Scientist: The target is a pyridoxamine 5'-phosphate oxidase N-terminal domain-containing protein from Candidatus Tectomicrobia: MAVPIPESHMRLLTEPIIAHLATIMPDGRPQVNPVWCDYDGTNVRVNAADDRQKSRNMVKRHYATVFLADGPYFWMEIRGRVIDVTKDGAMDHMHVMAKKYTGRDRYTPLREGETRVMYTIDPERVVVFGS

The starting minibinder is: SDEEEKIMEKLAEVMKEANGPQGFPSLVFVLMELMDEKGFSEKKAMKIIRKFLKKYLGMSEDEIAPAMKKLKAYYDIMQNQ

This is the structural model for those sequences.
């Protein structure tokens, strides 16, 4: 069951703040990458081309952590589990993300043949800092 | 060039209308317009934006350098995710 996001830190998910996504490599070590994210009211969503290492990590090892910060004294760590992996609606989601992070209504990929996948991450634990 | 100057005048119009003087989302929007609609390479589009910030907005190098670094970072994240 998804843990609610504290209202004090909700803007870290709704504003176009670059998230840092930690995923689990095959050898158990963490990999961390900057990503776009959004929040559907319950879960955190990220979108990645299906050929990225973070994509392969999330398919095989279902735990992911999302870190969002506005400076070093106001941040949120969302420890979560990947509960859905889908291509359905993934391009529509990229259009939503493009609007959030760039202001454009549509995402325009630079490479043909790119396959987009939407990863839905259920918050299991939320840690916040700052006020 | 005459083409670059014409584009810079158009950029001034876009910046006034799209997001106003608010900052970074406007520059990412502009970068994507230059690449998608005008067909410029990333490198050339970045040069045009840098010239615009200096010439049309009168920004100092101390202001331009971090703005361009942030713009590049957003673009790279977009490409690599």
């Amino acid at each position: 069951m998804a843990v609610p996001i504290p209202e004090s830190h909700m803007r870290l998910l709704t504003e176009p703040i670059i998230a840092h996504l930690a995923t689990i490599m095959p050898d158990g070590r963490p990999q961390v990458n900057p990503v776009w994210c959004d929040y559907d009211g319950t879960n955190v969503r990220v979108n990645a081309a299906d050929d990225r290492q973070k994509s392969r990590n999330m398919v095989k090892r279902h735990y992911a952590t999302v870190f969002l910060a506005d400076g070093p004294y106001f941040w949120m760590e969302i420890r979560g589990r990947v509960i859905d992996v889908t291509k359905d609606g993934a391009m529509d989601h990229m259009h939503v993300m493009a609007k959030k992070y760039t202001g454009r209504d549509r995402y325009t990929p630079l490479r043909e043949g790119e396959t987009r996948v939407m990863y839905t991450i259920d918050p299991e634990r939320v840690v916040v800092f700052g006020s | 060039s005459d083409e670059e100057e014409k584009i810079m005048e158009k950029l001034a119009e876009v910046m006034k209308e799209a997001n106003g003087p608010q900052g970074f989302p406007s520059l990412v929007f502009v970068l994507m317009e230059l690449m998608d609609e005008k067909g410029f390479s990333e490198k050339k589009a970045m040069k045009i934006i840098r010239k615009f910030l200096k010439k049309y907005l009168g920004m100092s190098e101390d202001e331009i350098a971090p703005a361009m670094k942030k713009l590049k970072a957003y673009y790279d994240i977009m490409q690599n995710q």

Colleague: All structures and binding effects here are computed rather than measured, and may be mistaken.

Scientist: The binder's Glu33, in helix 2, forms a salt bridge with the target's Arg104. How would E33M change the interaction?

Colleague: It is predicted to weaken it. The mutant has no reliable pose, but neutral methionine cannot form a salt bridge, which is the likely cost.

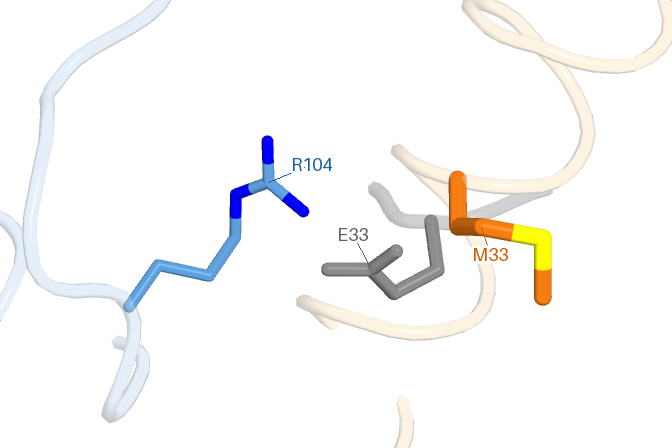
E33M laid onto the parent pose near target Arg104, with the old side chain gray, the new one orange and the target blue. Throughout, dashed lines are the polar contacts of just the one model drawn; the description keeps to bonds found in a majority of the models.

Scientist: Binder Met35, also in helix 2, has no stable target contact. Is M35Y worth synthesizing for tighter binding?

Colleague: No, it is expected to bind worse. Its placement is uncertain, and the contacts don't explain the loss.

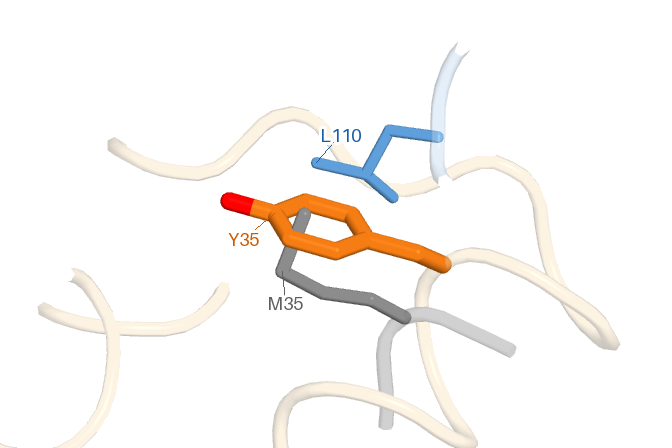
M35Y laid onto the parent pose, with target Leu110.

Scientist: Binder Ser26 makes no lasting contact, while Met78 in helix 4 rests on target Trp36. Your verdict on S26A+M78E: tighter, looser or the same?

Colleague: Much looser in the prediction, with no dependable pose. A carboxylate may replace methionine poorly against an aromatic ring, though the swaps aren't tested separately.

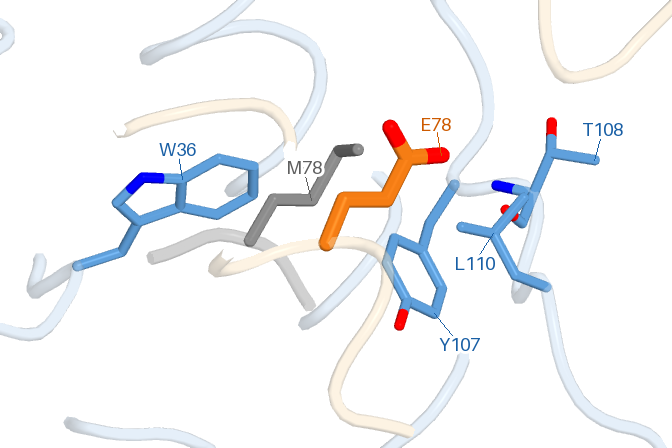
M78E laid onto the parent pose, with target Trp36, Tyr107 and Leu110.

Scientist: Binder Met32 touches target Arg104. The binder's terminal Gln81 lies against target Trp36 and hydrogen-bonds to that residue's backbone, while its own backbone bonds to target Arg52 and Arg116. What would M32Q+Q81E do?

Colleague: It would greatly weaken predicted binding. No clear pose emerges. Both swaps make packing side chains more polar, so either could make burial costlier.

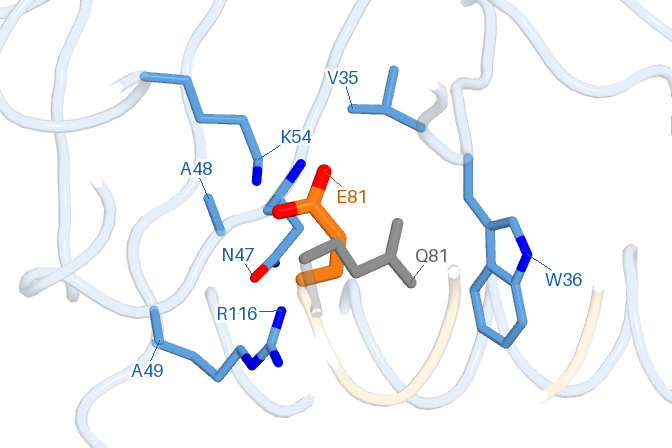
Q81E laid onto the parent pose, with target Val35, Trp36 and Arg116.

Scientist: Binder Ile77 packs against target Ile18, Pro34 and Val35, and binder Asn80 hydrogen-bonds through its backbone to target Arg52 and Lys54. Is I77V+N80D worth making?

Colleague: No, it is predicted to bind far worse, and it can't be placed reliably. Valine may underfill the hydrophobic patch, or aspartate may disturb the helix end.

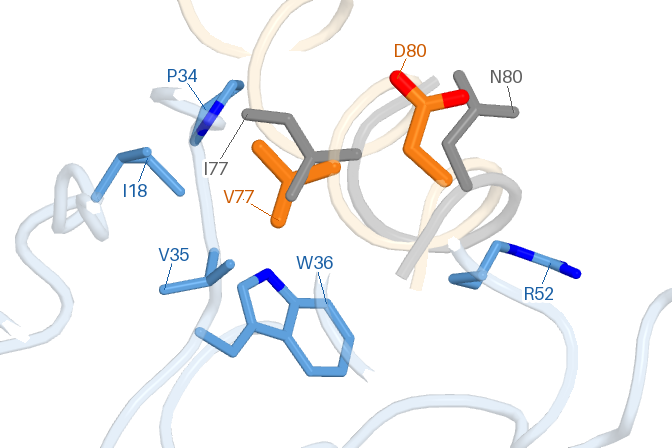
I77V+N80D, with target Ile18, Pro34, Val35 and Arg52.

Scientist: Back to binder Met32, on target Arg104, and binder Gln81, on target Trp36. Is M32L+Q81L tighter, looser or the same?

Colleague: Tighter, as modelled, so this becomes the parent sequence. Leu32 touches target Thr102 and Arg104. Leu81 nestles against target Val35, Trp36 and Met94, keeping the backbone bonds to both arginines. That nonpolar packing may outweigh the loss of glutamine's side-chain hydrogen bond and another from binder Asp36 to target Thr108, but neither swap earns sole credit.

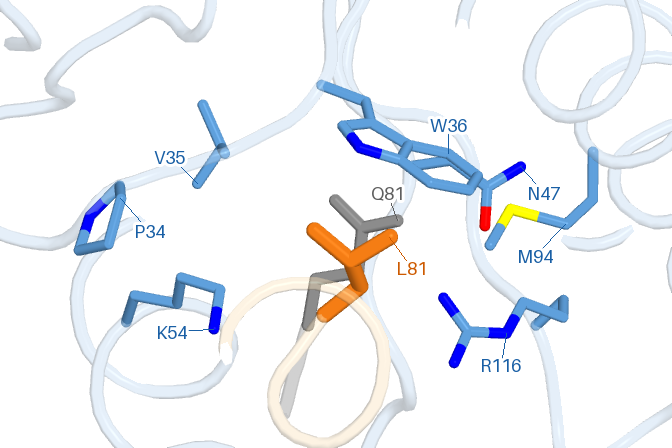
Q81L, with target Val35, Trp36, Met94 and Arg116.

Scientist: Binder Phe24 has no regular contact, while Asp36 forms a salt bridge with target Arg104 and touches target Thr108. How would F24L+D36A affect binding?

Colleague: The prediction is weaker binding. Neither new residue holds a contact, and helix 2 rearranges its packing around target Thr102. The lost salt bridge could matter, as could altered packing within the binder.

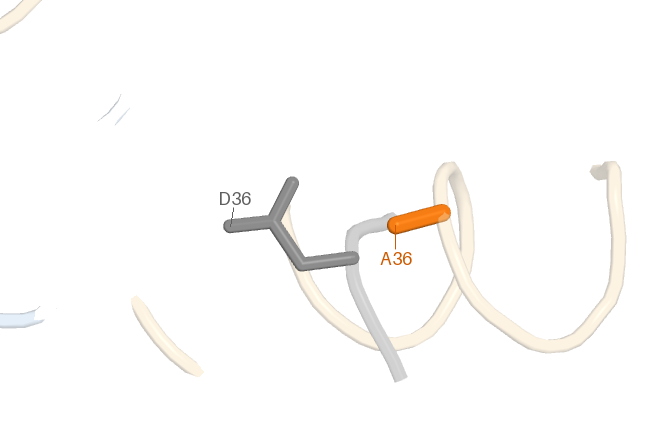
D36A with the parent laid onto the new pose and no target residue close enough to draw.

Scientist: Binder Pro21 sits in a loop without a consistent target contact. Is P21K worth synthesizing?

Colleague: Probably not; predicted binding looks about the same. Lysine finds no partner either, and the parent sequence stays.

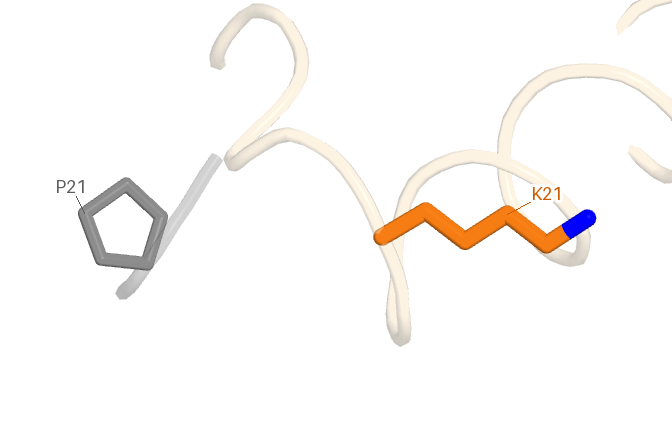
P21K with the parent laid onto the new pose and no target residue within drawing range.

Scientist: Binder Ser26 is still unengaged, and Phe29 lies on target Gly103 and Arg104. What's the verdict on S26A+F29S?

Colleague: Tighter by prediction, and both swaps carry forward. Ala26 meets target Thr102, and Ser29 hydrogen-bonds to Arg104. The binder shifts, bringing its Gln22 onto target Thr102 and Gly103, while its Val28 and Leu32 lose their earlier contacts. Smaller side chains may let helix 2 settle differently against this target loop.

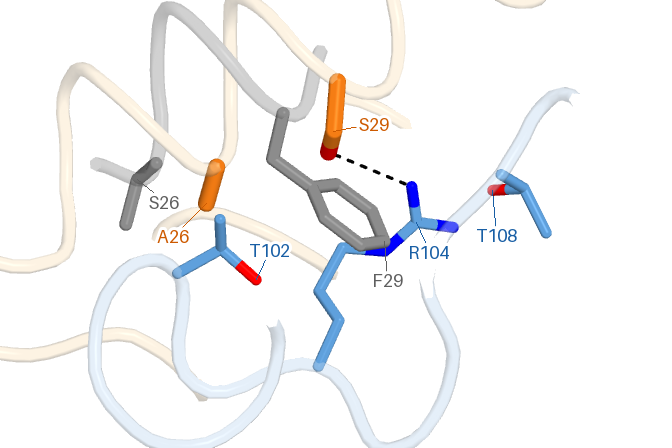
S26A+F29S with the parent laid onto the new pose, beside target Thr102, Arg104 and Thr108.

Scientist: Neither Glu37 in the binder's helix 2 nor Ala73 in helix 4 steadily touches the target. How would E37K+A73F change things?

Colleague: It is predicted to strengthen binding and becomes the parent sequence. Neither new residue makes a stable contact, so the interface offers no clear explanation.

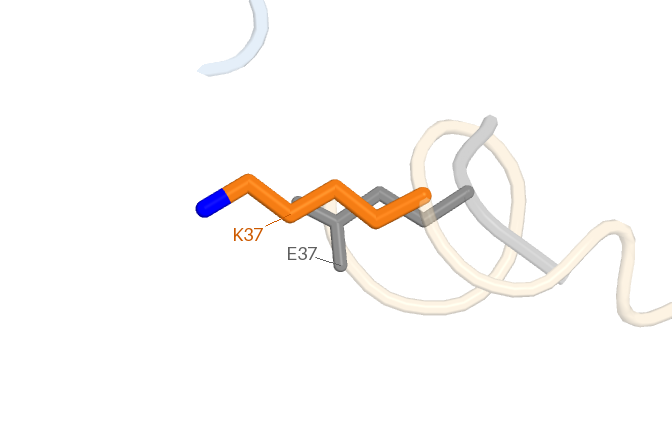
E37K, with no target residue near enough to show.

Scientist: Lys10 in the binder's helix 1 now sits near the like-charged target Arg104. Binder Leu81 contacts target Val35, Trp36 and Met94. Is K10F+L81F worth making?

Colleague: No, it is expected to bind far worse, and has no trustworthy pose. Phenylalanine may be too bulky at position 81 or disruptive at position 10, despite removing a possible repulsion.

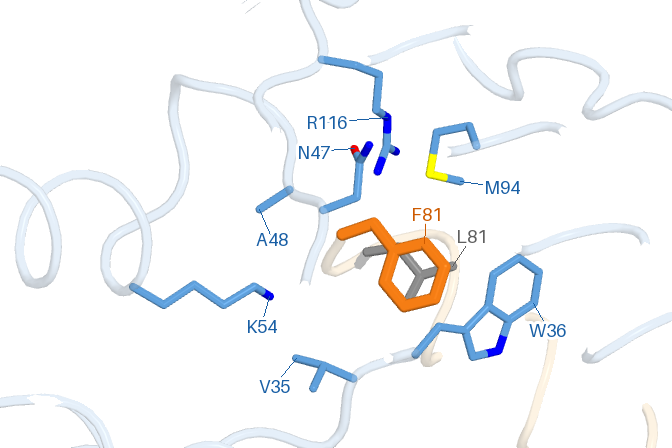
L81F, with target Val35, Trp36 and Met94.

Scientist: Binder Glu33 now pairs with target Arg104 and also touches and hydrogen-bonds to target Thr108. E33K: tighter, looser or the same?

Colleague: Far looser, as computed. No pose is convincing, but reversing the charge probably turns attraction to Arg104 into repulsion. That fits the earlier loss with methionine.

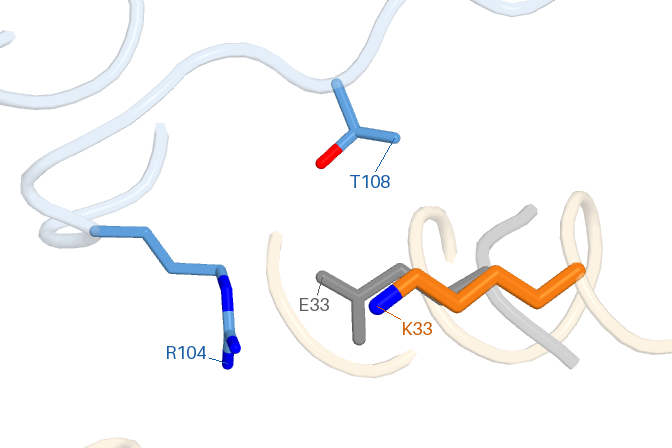
E33K, with target Arg104 and Thr108.

Scientist: Binder Glu33 has those same partners, while Asp36 now rests on target Pro109. What would E33D+D36E do to the interaction?

Colleague: It would sharply weaken it in the prediction. Both new acids form salt bridges with Arg104, but the binder moves, taking its Val14 off that arginine and its Pro21 off target Pro16. Side-chain reach seems to matter as well as charge.

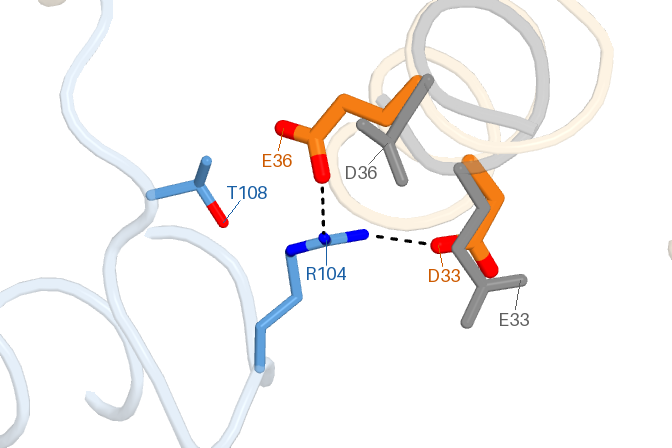
E33D+D36E with the parent laid onto the new pose, beside target Arg104 and Thr108.

Scientist: Binder Pro25, early in helix 2, leans on target Thr102. Is P25G worth synthesizing?

Colleague: No, predicted binding is far worse. Glycine only grazes target Tyr101 and Thr102. Binder Ala26 and Ser29 lose their contacts, although Gln79 gains some with target Arg52 and Leu110. Proline's ring probably supplies both packing and rigidity.

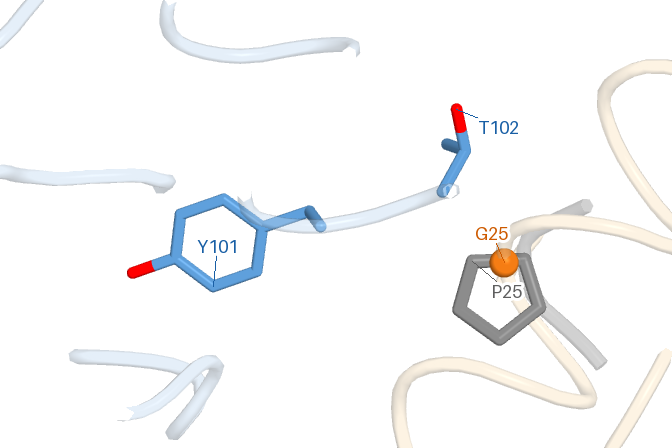
P25G, with target Tyr101 and Thr102.

Scientist: With binder Pro25 on target Thr102, and binder Leu32 now on target Pro109, what's your call on P25R+L32I?

Colleague: Much looser, as modelled. Arg25 hydrogen-bonds to the backbone of target Lys99, and Ile32 meets target Thr102 and Arg104. The pose changes, again costing binder Val14 and Pro21 their contacts. Losing proline is a plausible cause given P25G, though isoleucine may contribute.

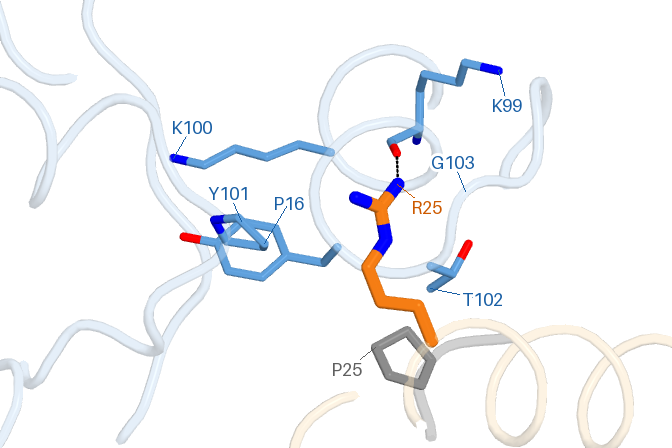
P25R with the parent laid onto the new pose, beside target Lys99, Tyr101 and Thr102.

Scientist: Binder Asp36 still touches target Pro109. How would D36A alone change the interaction?

Colleague: It is predicted to strengthen it, and the swap is kept. Ala36 contacts target Leu110, and binder Lys37 reaches target Thr108, though binder Glu33 loses its hydrogen bond there. Aspartate no longer had a salt bridge to lose, so a small, helix-favoring nonpolar residue may suit this spot. The earlier loss with D36A involved both a different pose and F24L.

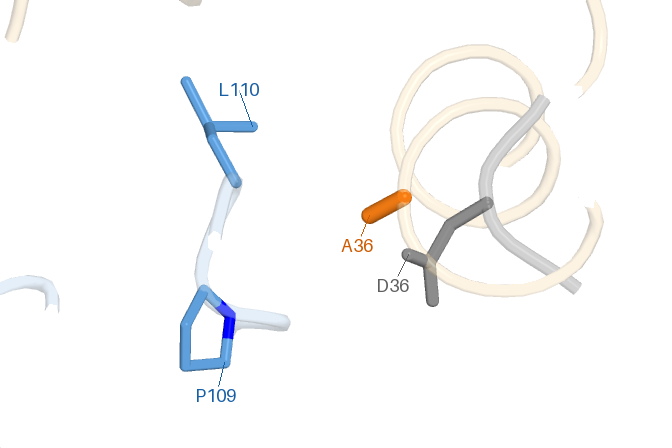
D36A, with target Pro109 and Leu110.

Scientist: Which design is best overall?

Colleague: That mutant, predicted to bind far better than the start, with a confidently modelled interface. It carries S26A+F29S+M32L+D36A+E37K+A73F+Q81L: SDEEEKIMEKLAEVMKEANGPQGFPALVSVLLELMAKKGFSEKKAMKIIRKFLKKYLGMSEDEIAPAMKKLKFYYDIMQNL

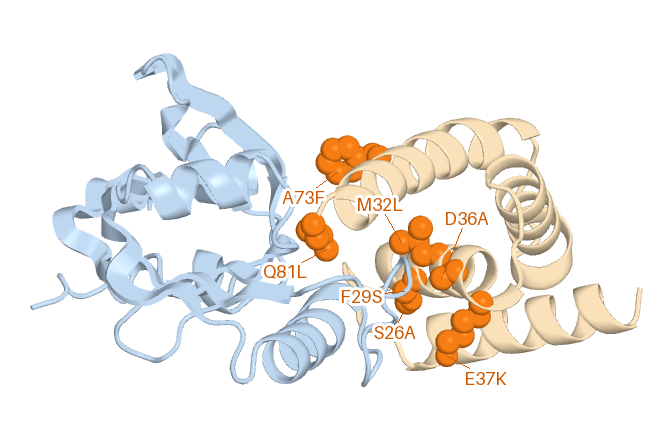
The final complex, with the target pale blue, the binder pale orange and side chains that differ from the start as orange spheres.

Scientist: What does this target want from a binder?

Colleague: The predictions favor two contact regions. Along the target's loop, helix 2 does best with compact Pro25 and Ala26 against target Thr102, a small polar Ser29 and acidic Glu33 engaging target Arg104, and nonpolar Leu32 and Ala36 against target Leu110. Binder Gln22 adds hydrogen bonds to the backbone of target Lys99 and Lys100.

Near the binder's C-terminus, they favor hydrophobic side chains. Tyr74 and Ile77 cover target Ile18, Met78 meets target Trp36, and Leu81 fits against target Val35, Trp36 and Met94. The backbone of binder positions 80 and 81 engages target Arg52, Lys54 and Arg116.

They argue against removing the binder's proline at 25 or negative charge at 33. Less certainly, since those swaps came in pairs, they disfavor a shorter acid at 33, a smaller residue at 77, acids at 78, 80 or 81, and an aromatic ring at 81.